# Designing a minibinder for a THUMP domain-containing protein

The target is a THUMP domain-containing protein: MRSKDLLNRDIAILMVKFRGRIEENGLENVKPEVLGEEEIEKIFNYLGIWFYIMQSEYFDTVTVEMDTDPAKAIDELRKTPTVAIKRAIPLDSIVSAPPEMIISDIQKLVQAKVSKNESFTVKCKLRKNGYNFNGKENLKTADLLSKKIVNTLCRELGLEHDDHDSDWIVQIEELGDFTGIAVCRPENIFN

The starting binder: MNLNSKDEIFEIFIELYKKYDGDDDPDSPEMKKVKKELEEKMKSLGIKIGDKFFKFLVKEVNK

Predicted structure:
Amino acid sequence: MRSKDLLNRDIAILMVKFRGRIEENGLENVKPEVLGEEEIEKIFNYLGIWFYIMQSEYFDTVTVEMDTDPAKAIDELRKTPTVAIKRAIPLDSIVSAPPEMIISDIQKLVQAKVSKNESFTVKCKLRKNGYNFNGKENLKTADLLSKKIVNTLCRELGLEHDDHDSDWIVQIEELGDFTGIAVCRPENIFN
Amino acid sequence: MNLNSKDEIFEIFIELYKKYDGDDDPDSPEMKKVKKELEEKMKSLGIKIGDKFFKFLVKEVNK
């Protein structure tokens, strides 16, 4: 079967979170997720790239897969007036895995991207409170997962953790049955 | 949502391409039917495809 080989190109992933409400006059009754998706389409069609938008379990969050560098998409987002988009994060991967497998995936990405003399911080965004794999009690809050990730990266990779002015952000975004992982420079996140 | 969706979108596209006896013209009557039903199926899965991605699918199936 050739479909997997033909579609096995470098695919960029951008997670986009919409605002809770639109502050612009005359748009107070517009659903941010409807307008935000239209804003994504306009920008990506203008860039002339192929893309598709995948709805997550959360009405205010989508992922966009595309055939270009996510930094280019973020640069265009910064130049284009939008009112419905709160945040965009270039994801390195999306996984459906137990917490131990997620931490191993994070470690591999960090080892590949972060130099020994650079610092990192961890940000976990969990929409579901508490996390329970395989029927056992697990991490109950984002803080516990963040601490476990920090300890693992510091112990296994010898890296410096710095919550105030880090070179890298390790961003973990829970998307229902999937988890998005980003290891990026602070300036590569659109806010 | 299925995060292996690229491959699943292509598999669904191939099924519709065969169903409507598709060709290499994304604007032909046959391919318009493919696109319409693909968009309907993708919408039911929470997926919205861009126009460039559809043209990419047409190109890939005709290699």

Every structure and outcome here reflects how a computational model sees the interface, and none comes from an experiment.

## The first helix and the strand

What does the replacement K6L do in the binder's first helix, where lysine lies against target L7, I11 and Y52?

Predicted affinity is far higher, and this candidate becomes the reference, the design against which the next is judged. Leucine keeps a backbone hydrogen bond to target Y52 and touches target L6, I11, W50 and Y52. This greasy patch probably suits an uncharged side chain.

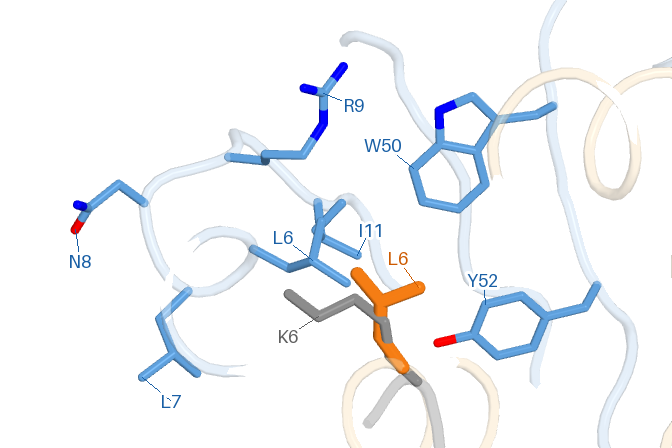
K6L, with the old side chain gray, the new one orange and target residues, including L6, I11, W50 and Y52, blue. These views use one predicted model apiece and draw its polar contacts as dashes; the description keeps to bonds found in a majority of the models.

How do L3Y, I14F and E60L fare, given that binder L3 rests on target I94 and F178, I14 has no lasting contact, and E60 meets target L6 and R9?

The candidate is predicted to bind far worse. The model cannot place it reliably, so crowding at position 3 and loss of the salt bridge to target R9 are only guesses.

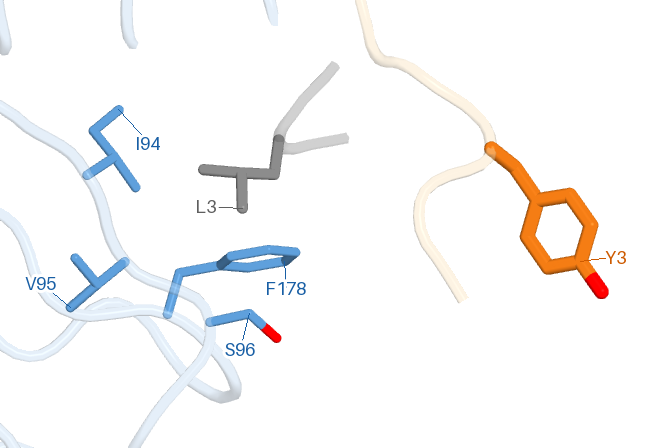
L3Y, overlaid on the earlier pose, near target I94 and F178.

What about S5V, D7I and G50F, where the serine contacts target Y52 and M54, the aspartate grazes target L6 and L7, and the glycine skims target F51?

Binding is much less likely, by the model, and no dependable pose emerges. The loop at position 50 may need glycine's flexibility, but the three effects cannot be separated.

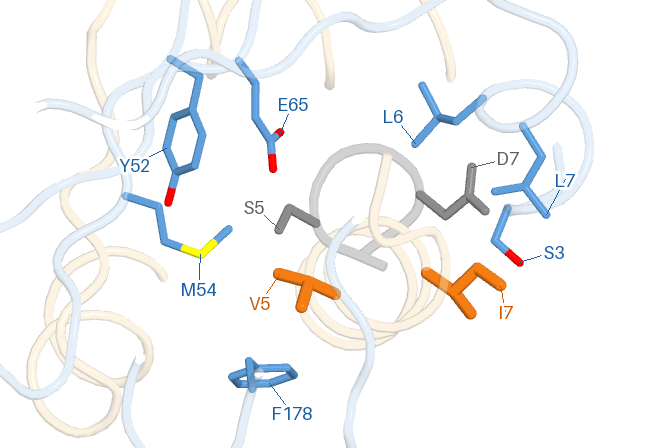
S5V and D7I beside target L6, L7, Y52 and M54.

Binder N2 brushes target M54 and F178, and I49, in the binder's strand, brushes target Y52. What follows from N2Y and I49L?

Predicted affinity rises, and both replacements enter the reference. Binder Y2 settles against target F178, L49 lightly touches target F51 and Y52, and binder D51 gains a backbone hydrogen bond to target N45, although binder M1 leaves target I94 and F178. Pairing two aromatic rings may help, but neither replacement is tested alone.

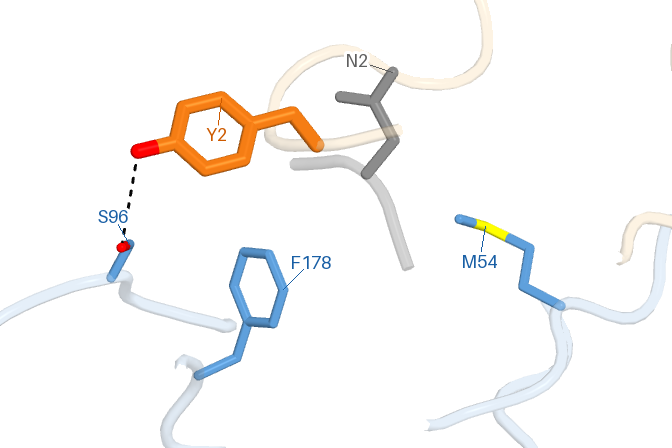
N2Y with target M54, S96 and F178.

What happens with L6V, I47L and D51Y, when the leucine sits on target L7, W50 and Y52, the isoleucine on target Y52, and the aspartate hydrogen-bonds to target N45?

The model expects far worse binding and cannot settle on a placement. Valine may be too short for its patch, and tyrosine may disrupt the polar contact, but the cause is unresolved.

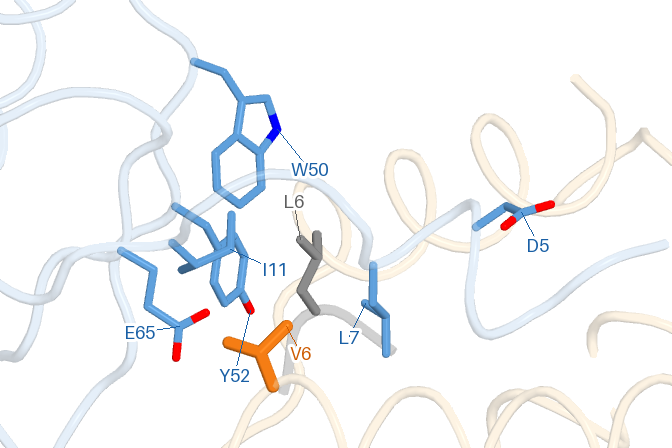
L6V among target L7, I11, W50 and Y52.

And D7L alone, at a first-helix aspartate that only just reaches target L6 and L7?

Predicted affinity is lower. The new leucine does nestle against both target leucines, and binder I47 gains target M54, but binder Y2 loses target F178. The local gain may come at the cost of fit elsewhere.

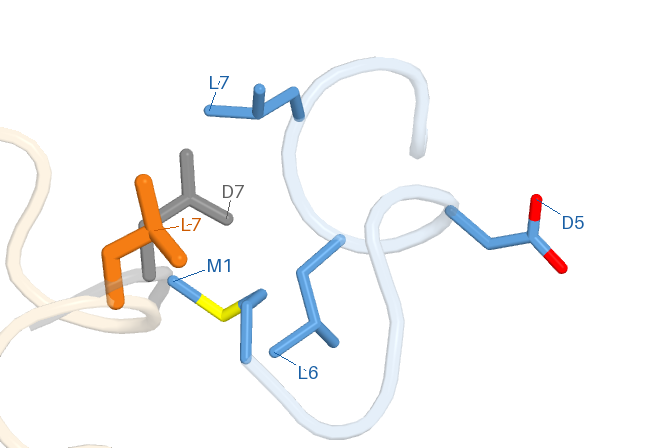
D7L next to target L6 and L7.

Binder F10 leans on target L6 and L7, I47 on target Y52, and E60 forms a salt bridge with target R9. What do F10V, I47T and E60L bring?

This candidate is far less likely to bind, by the model, and its pose is uncertain. Trimming two hydrophobic side chains while removing a charge pair plausibly takes away too much.

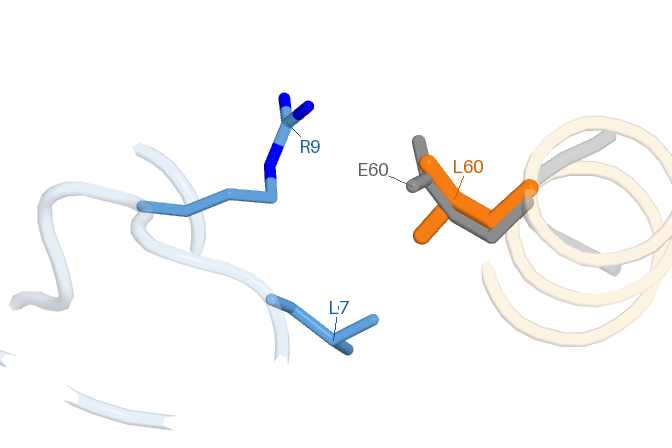
E60L, overlaid on the earlier pose, near target L7 and R9.

## The third helix and the loop before it

What comes of L3I, K52Y and F53M, where the leucine grazes target I94, the lysine lies along target G48, I49 and W50, and the phenylalanine meets target W50 and Y52?

The candidate is predicted to bind better and becomes the reference. Binder I3 sits more firmly on target I94, binder Y52 covers target N45, G48 and I49, and M53 keeps both aromatic partners, while binder S5 loses target M54. Closer fit at positions 3 and 52 may contribute, though the credit belongs to the set.

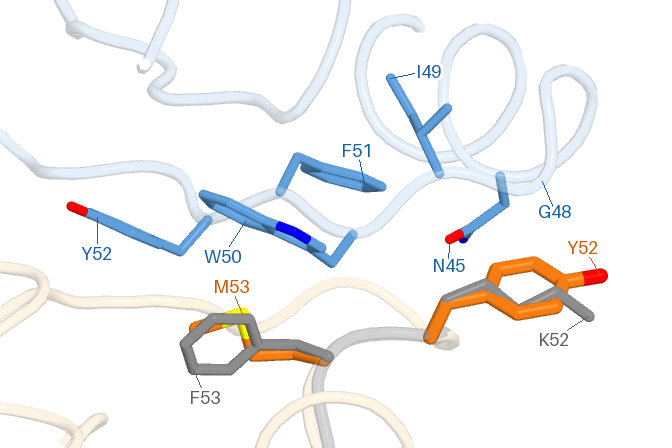
K52Y and F53M facing target N45, G48, I49, W50 and Y52.

How does F56M affect the third helix, whose phenylalanine rests against target R9 and W50?

Predicted affinity drops. Methionine keeps target W50 but trades target R9 for L7. A flat ring probably fits between arginine and tryptophan better than a flexible chain does.

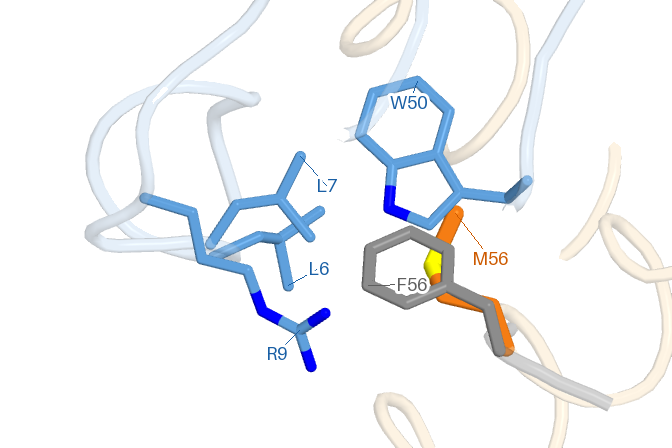
F56M with target L7, R9 and W50.

What if D51I replaces the loop aspartate that hydrogen-bonds to target N45?

By the model, binding is less likely. Isoleucine keeps the packing and the backbone hydrogen bond, but its side chain cannot hydrogen-bond to the asparagine, which likely explains the loss.

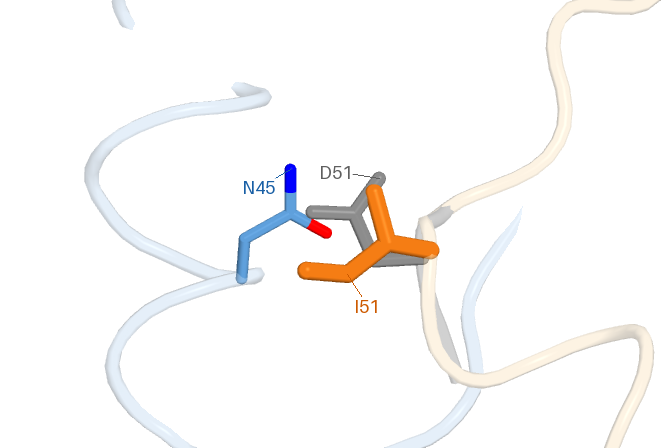
D51I beside target N45.

Binder Y52 spans target N45, G48 and I49. Where does Y52E lead?

It leads to far lower predicted affinity. The binder shifts, leaving glutamate against target G48, I49 and W50. That largely nonpolar surface presumably offers little to a negative charge.

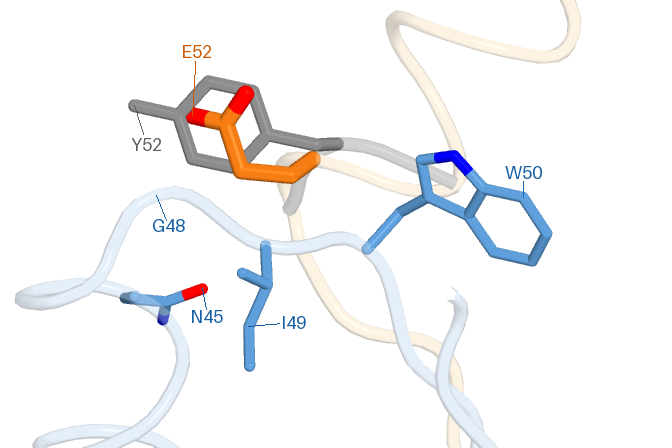
Y52E near target N45, G48, I49 and W50.

What about Y52K at that same spot, together with I14V, at a binder position without steady target contact?

The pair is predicted to bind worse. Lysine reaches target G48 and I49 but misses N45, and binder V14 stays off the interface. Losing the ring is the likelier cause, though valine could affect the binder's own packing.

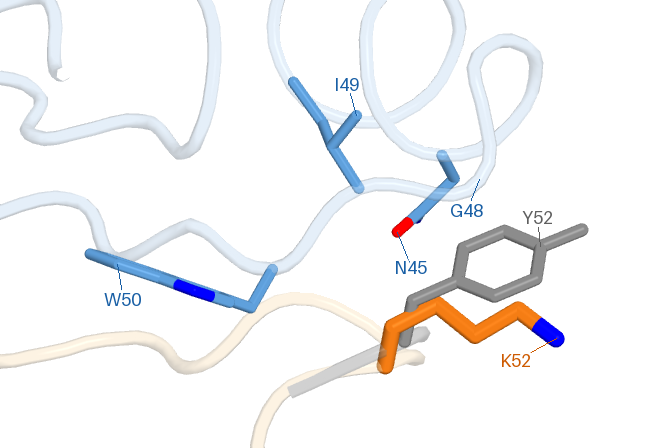
Y52K with target N45, G48, I49 and W50.

## The N-terminal loop and the helices

How do Y2M, N4Y and I47Y play out, with binder Y2 on target F178, N4 lacking a regular partner, and I47 on target Y52?

Modelled binding is far worse. In a shifted pose, binder M2 holds no contact, Y4 grazes target Y52, Y47 meets target Y52 and M54, and binder S5 loses target Y52. Extra bulk in the strand, the missing ring at position 2, or both may displace the binder.

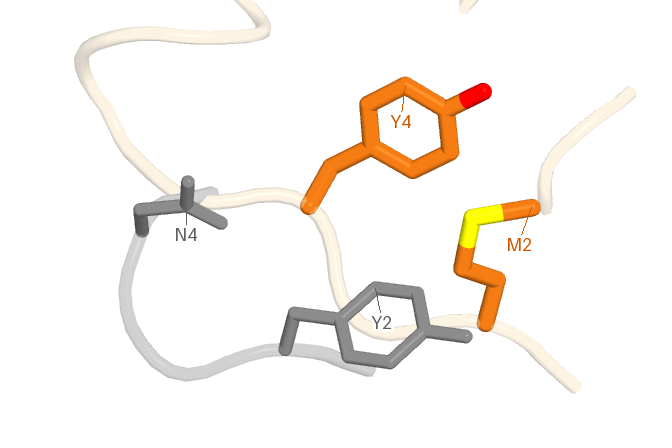
Y2M and N4Y, with the old binder overlaid on the new pose and no target residue near enough to draw.

What results when I12V, away from the interface, accompanies Y52K, at the tyrosine covering target N45, G48 and I49?

Predicted affinity is lower. Binder V12 makes no steady contact, while lysine touches target G48, I49 and W50 and again misses N45. The repeat points toward Y52K, without isolating it.

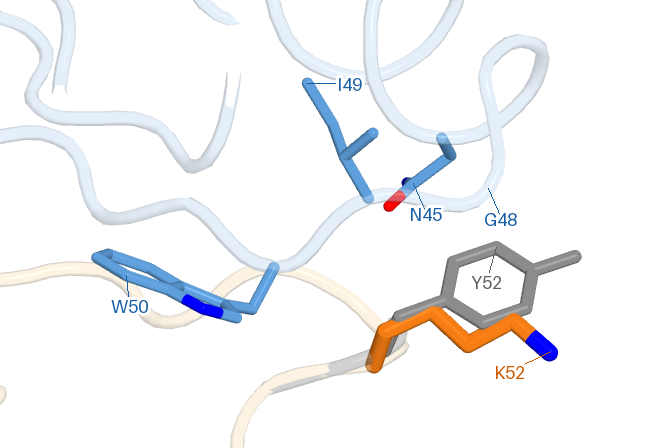
Y52K alongside target N45, G48, I49 and W50.

What is the effect of F56I, at the binder ring that contacts target R9 and W50?

The model finds this candidate much less likely to bind. Isoleucine retains only target W50, although binder S5 regains target M54. A short, branched side chain probably cannot span the site as phenylalanine does.

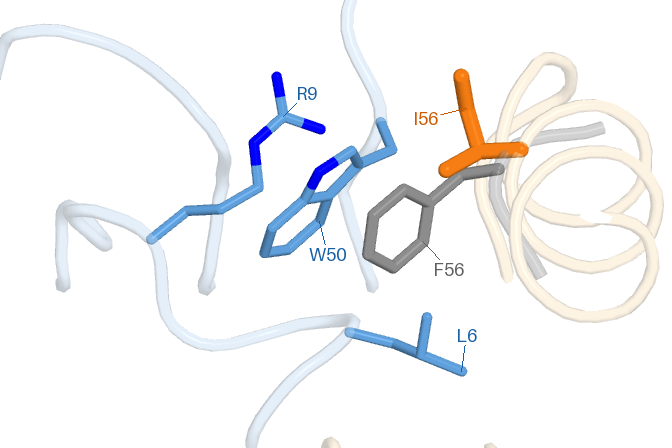
F56I with target L6, R9 and W50.

Binder Y2 touches target F178, binder Y52 touches target N45, G48 and I49, and M53 touches target W50 and Y52. How do Y2I, Y52N and M53F compare?

Predicted affinity is about the same, so the reference stays. Binder I2 skims target I94, N52 meets target G48 and W50, and F53 keeps methionine's partners. New backbone hydrogen bonds, from binder M1 to target S96 and from binder I3 to target I94, may offset the lost tyrosine contacts.

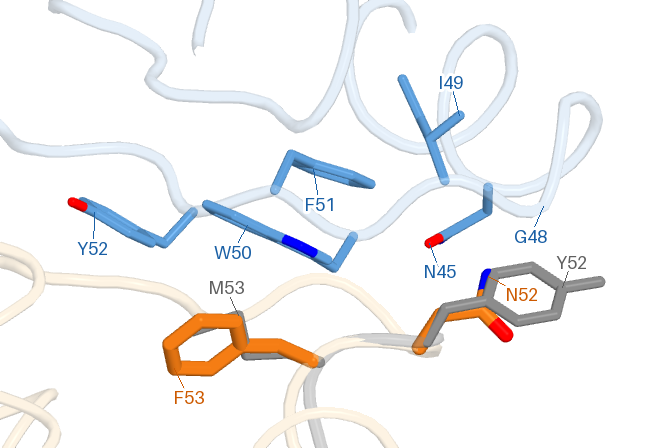
Y52N and M53F near target N45, G48, W50 and Y52.

What do D7W, F56Q and K63T do, when the aspartate brushes target R2, S3, L6 and L7, the phenylalanine lies on target R9 and W50, and the lysine has no steady partner?

The candidate is predicted to bind far worse. Binder W7 rests on target L7, T63 grazes target R2, and binder Y52 gains target W50, but Q56 keeps only target W50. Losing the ring's contact with target R9 fits the other results at position 56, though the accompanying replacements may also matter.

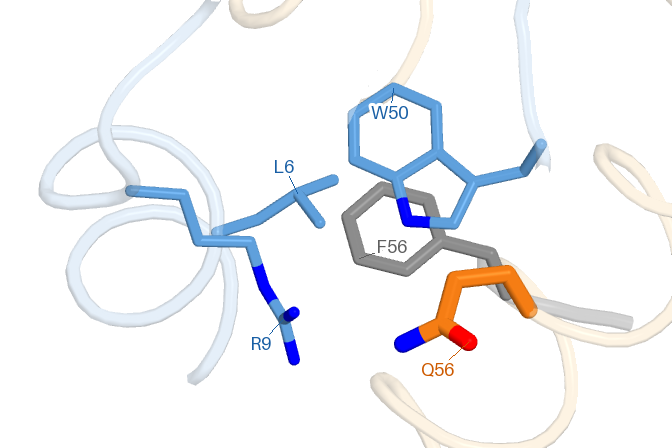
F56Q beside target L6, R9 and W50.

## The whole interface

The best design carries N2Y, L3I, K6L, I49L, K52Y and F53M. It is predicted to bind far better than the start, with a confidently modelled interface.

Its sequence: MYINSLDEIFEIFIELYKKYDGDDDPDSPEMKKVKKELEEKMKSLGIKLGDYMFKFLVKEVNK

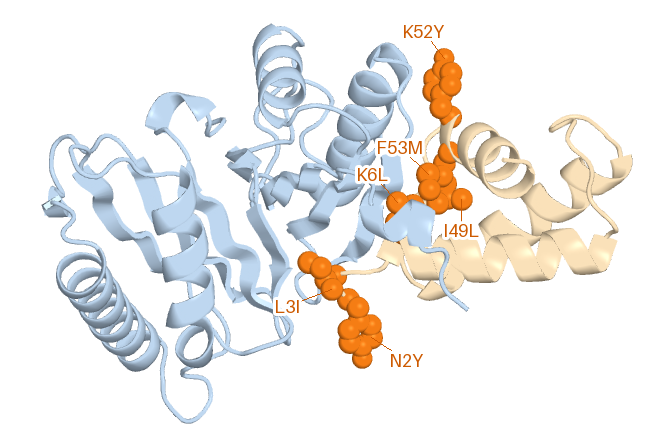
The final complex, with the target pale blue, the binder pale orange and side chains that differ from the start as orange spheres.

What does this target want from a binder?

The predictions favor hydrophobic cover for target W50 and Y52, supplied by binder L6, I9, I47, M53 and F56. The clearest preferences are leucine over lysine at position 6 and phenylalanine over methionine or isoleucine at 56. Alongside, binder G46, K48 and G50 pair their backbones with target Q55, I53 and F51, and K48 forms a salt bridge with target E41.

Around target N45, the model favors a hydrogen-bonding aspartate at binder position 51 and tyrosine at 52, although asparagine at 52 is tolerated in one combination. Binder Y2 and I3 add aromatic and aliphatic contact with target F178 and I94.

The predictions argue against a charge at binder position 52, a nonpolar side chain at 51 and removal of the ring at 56. Hydrophobic side chains also need the right place, since every candidate with one at position 7 is predicted to bind worse.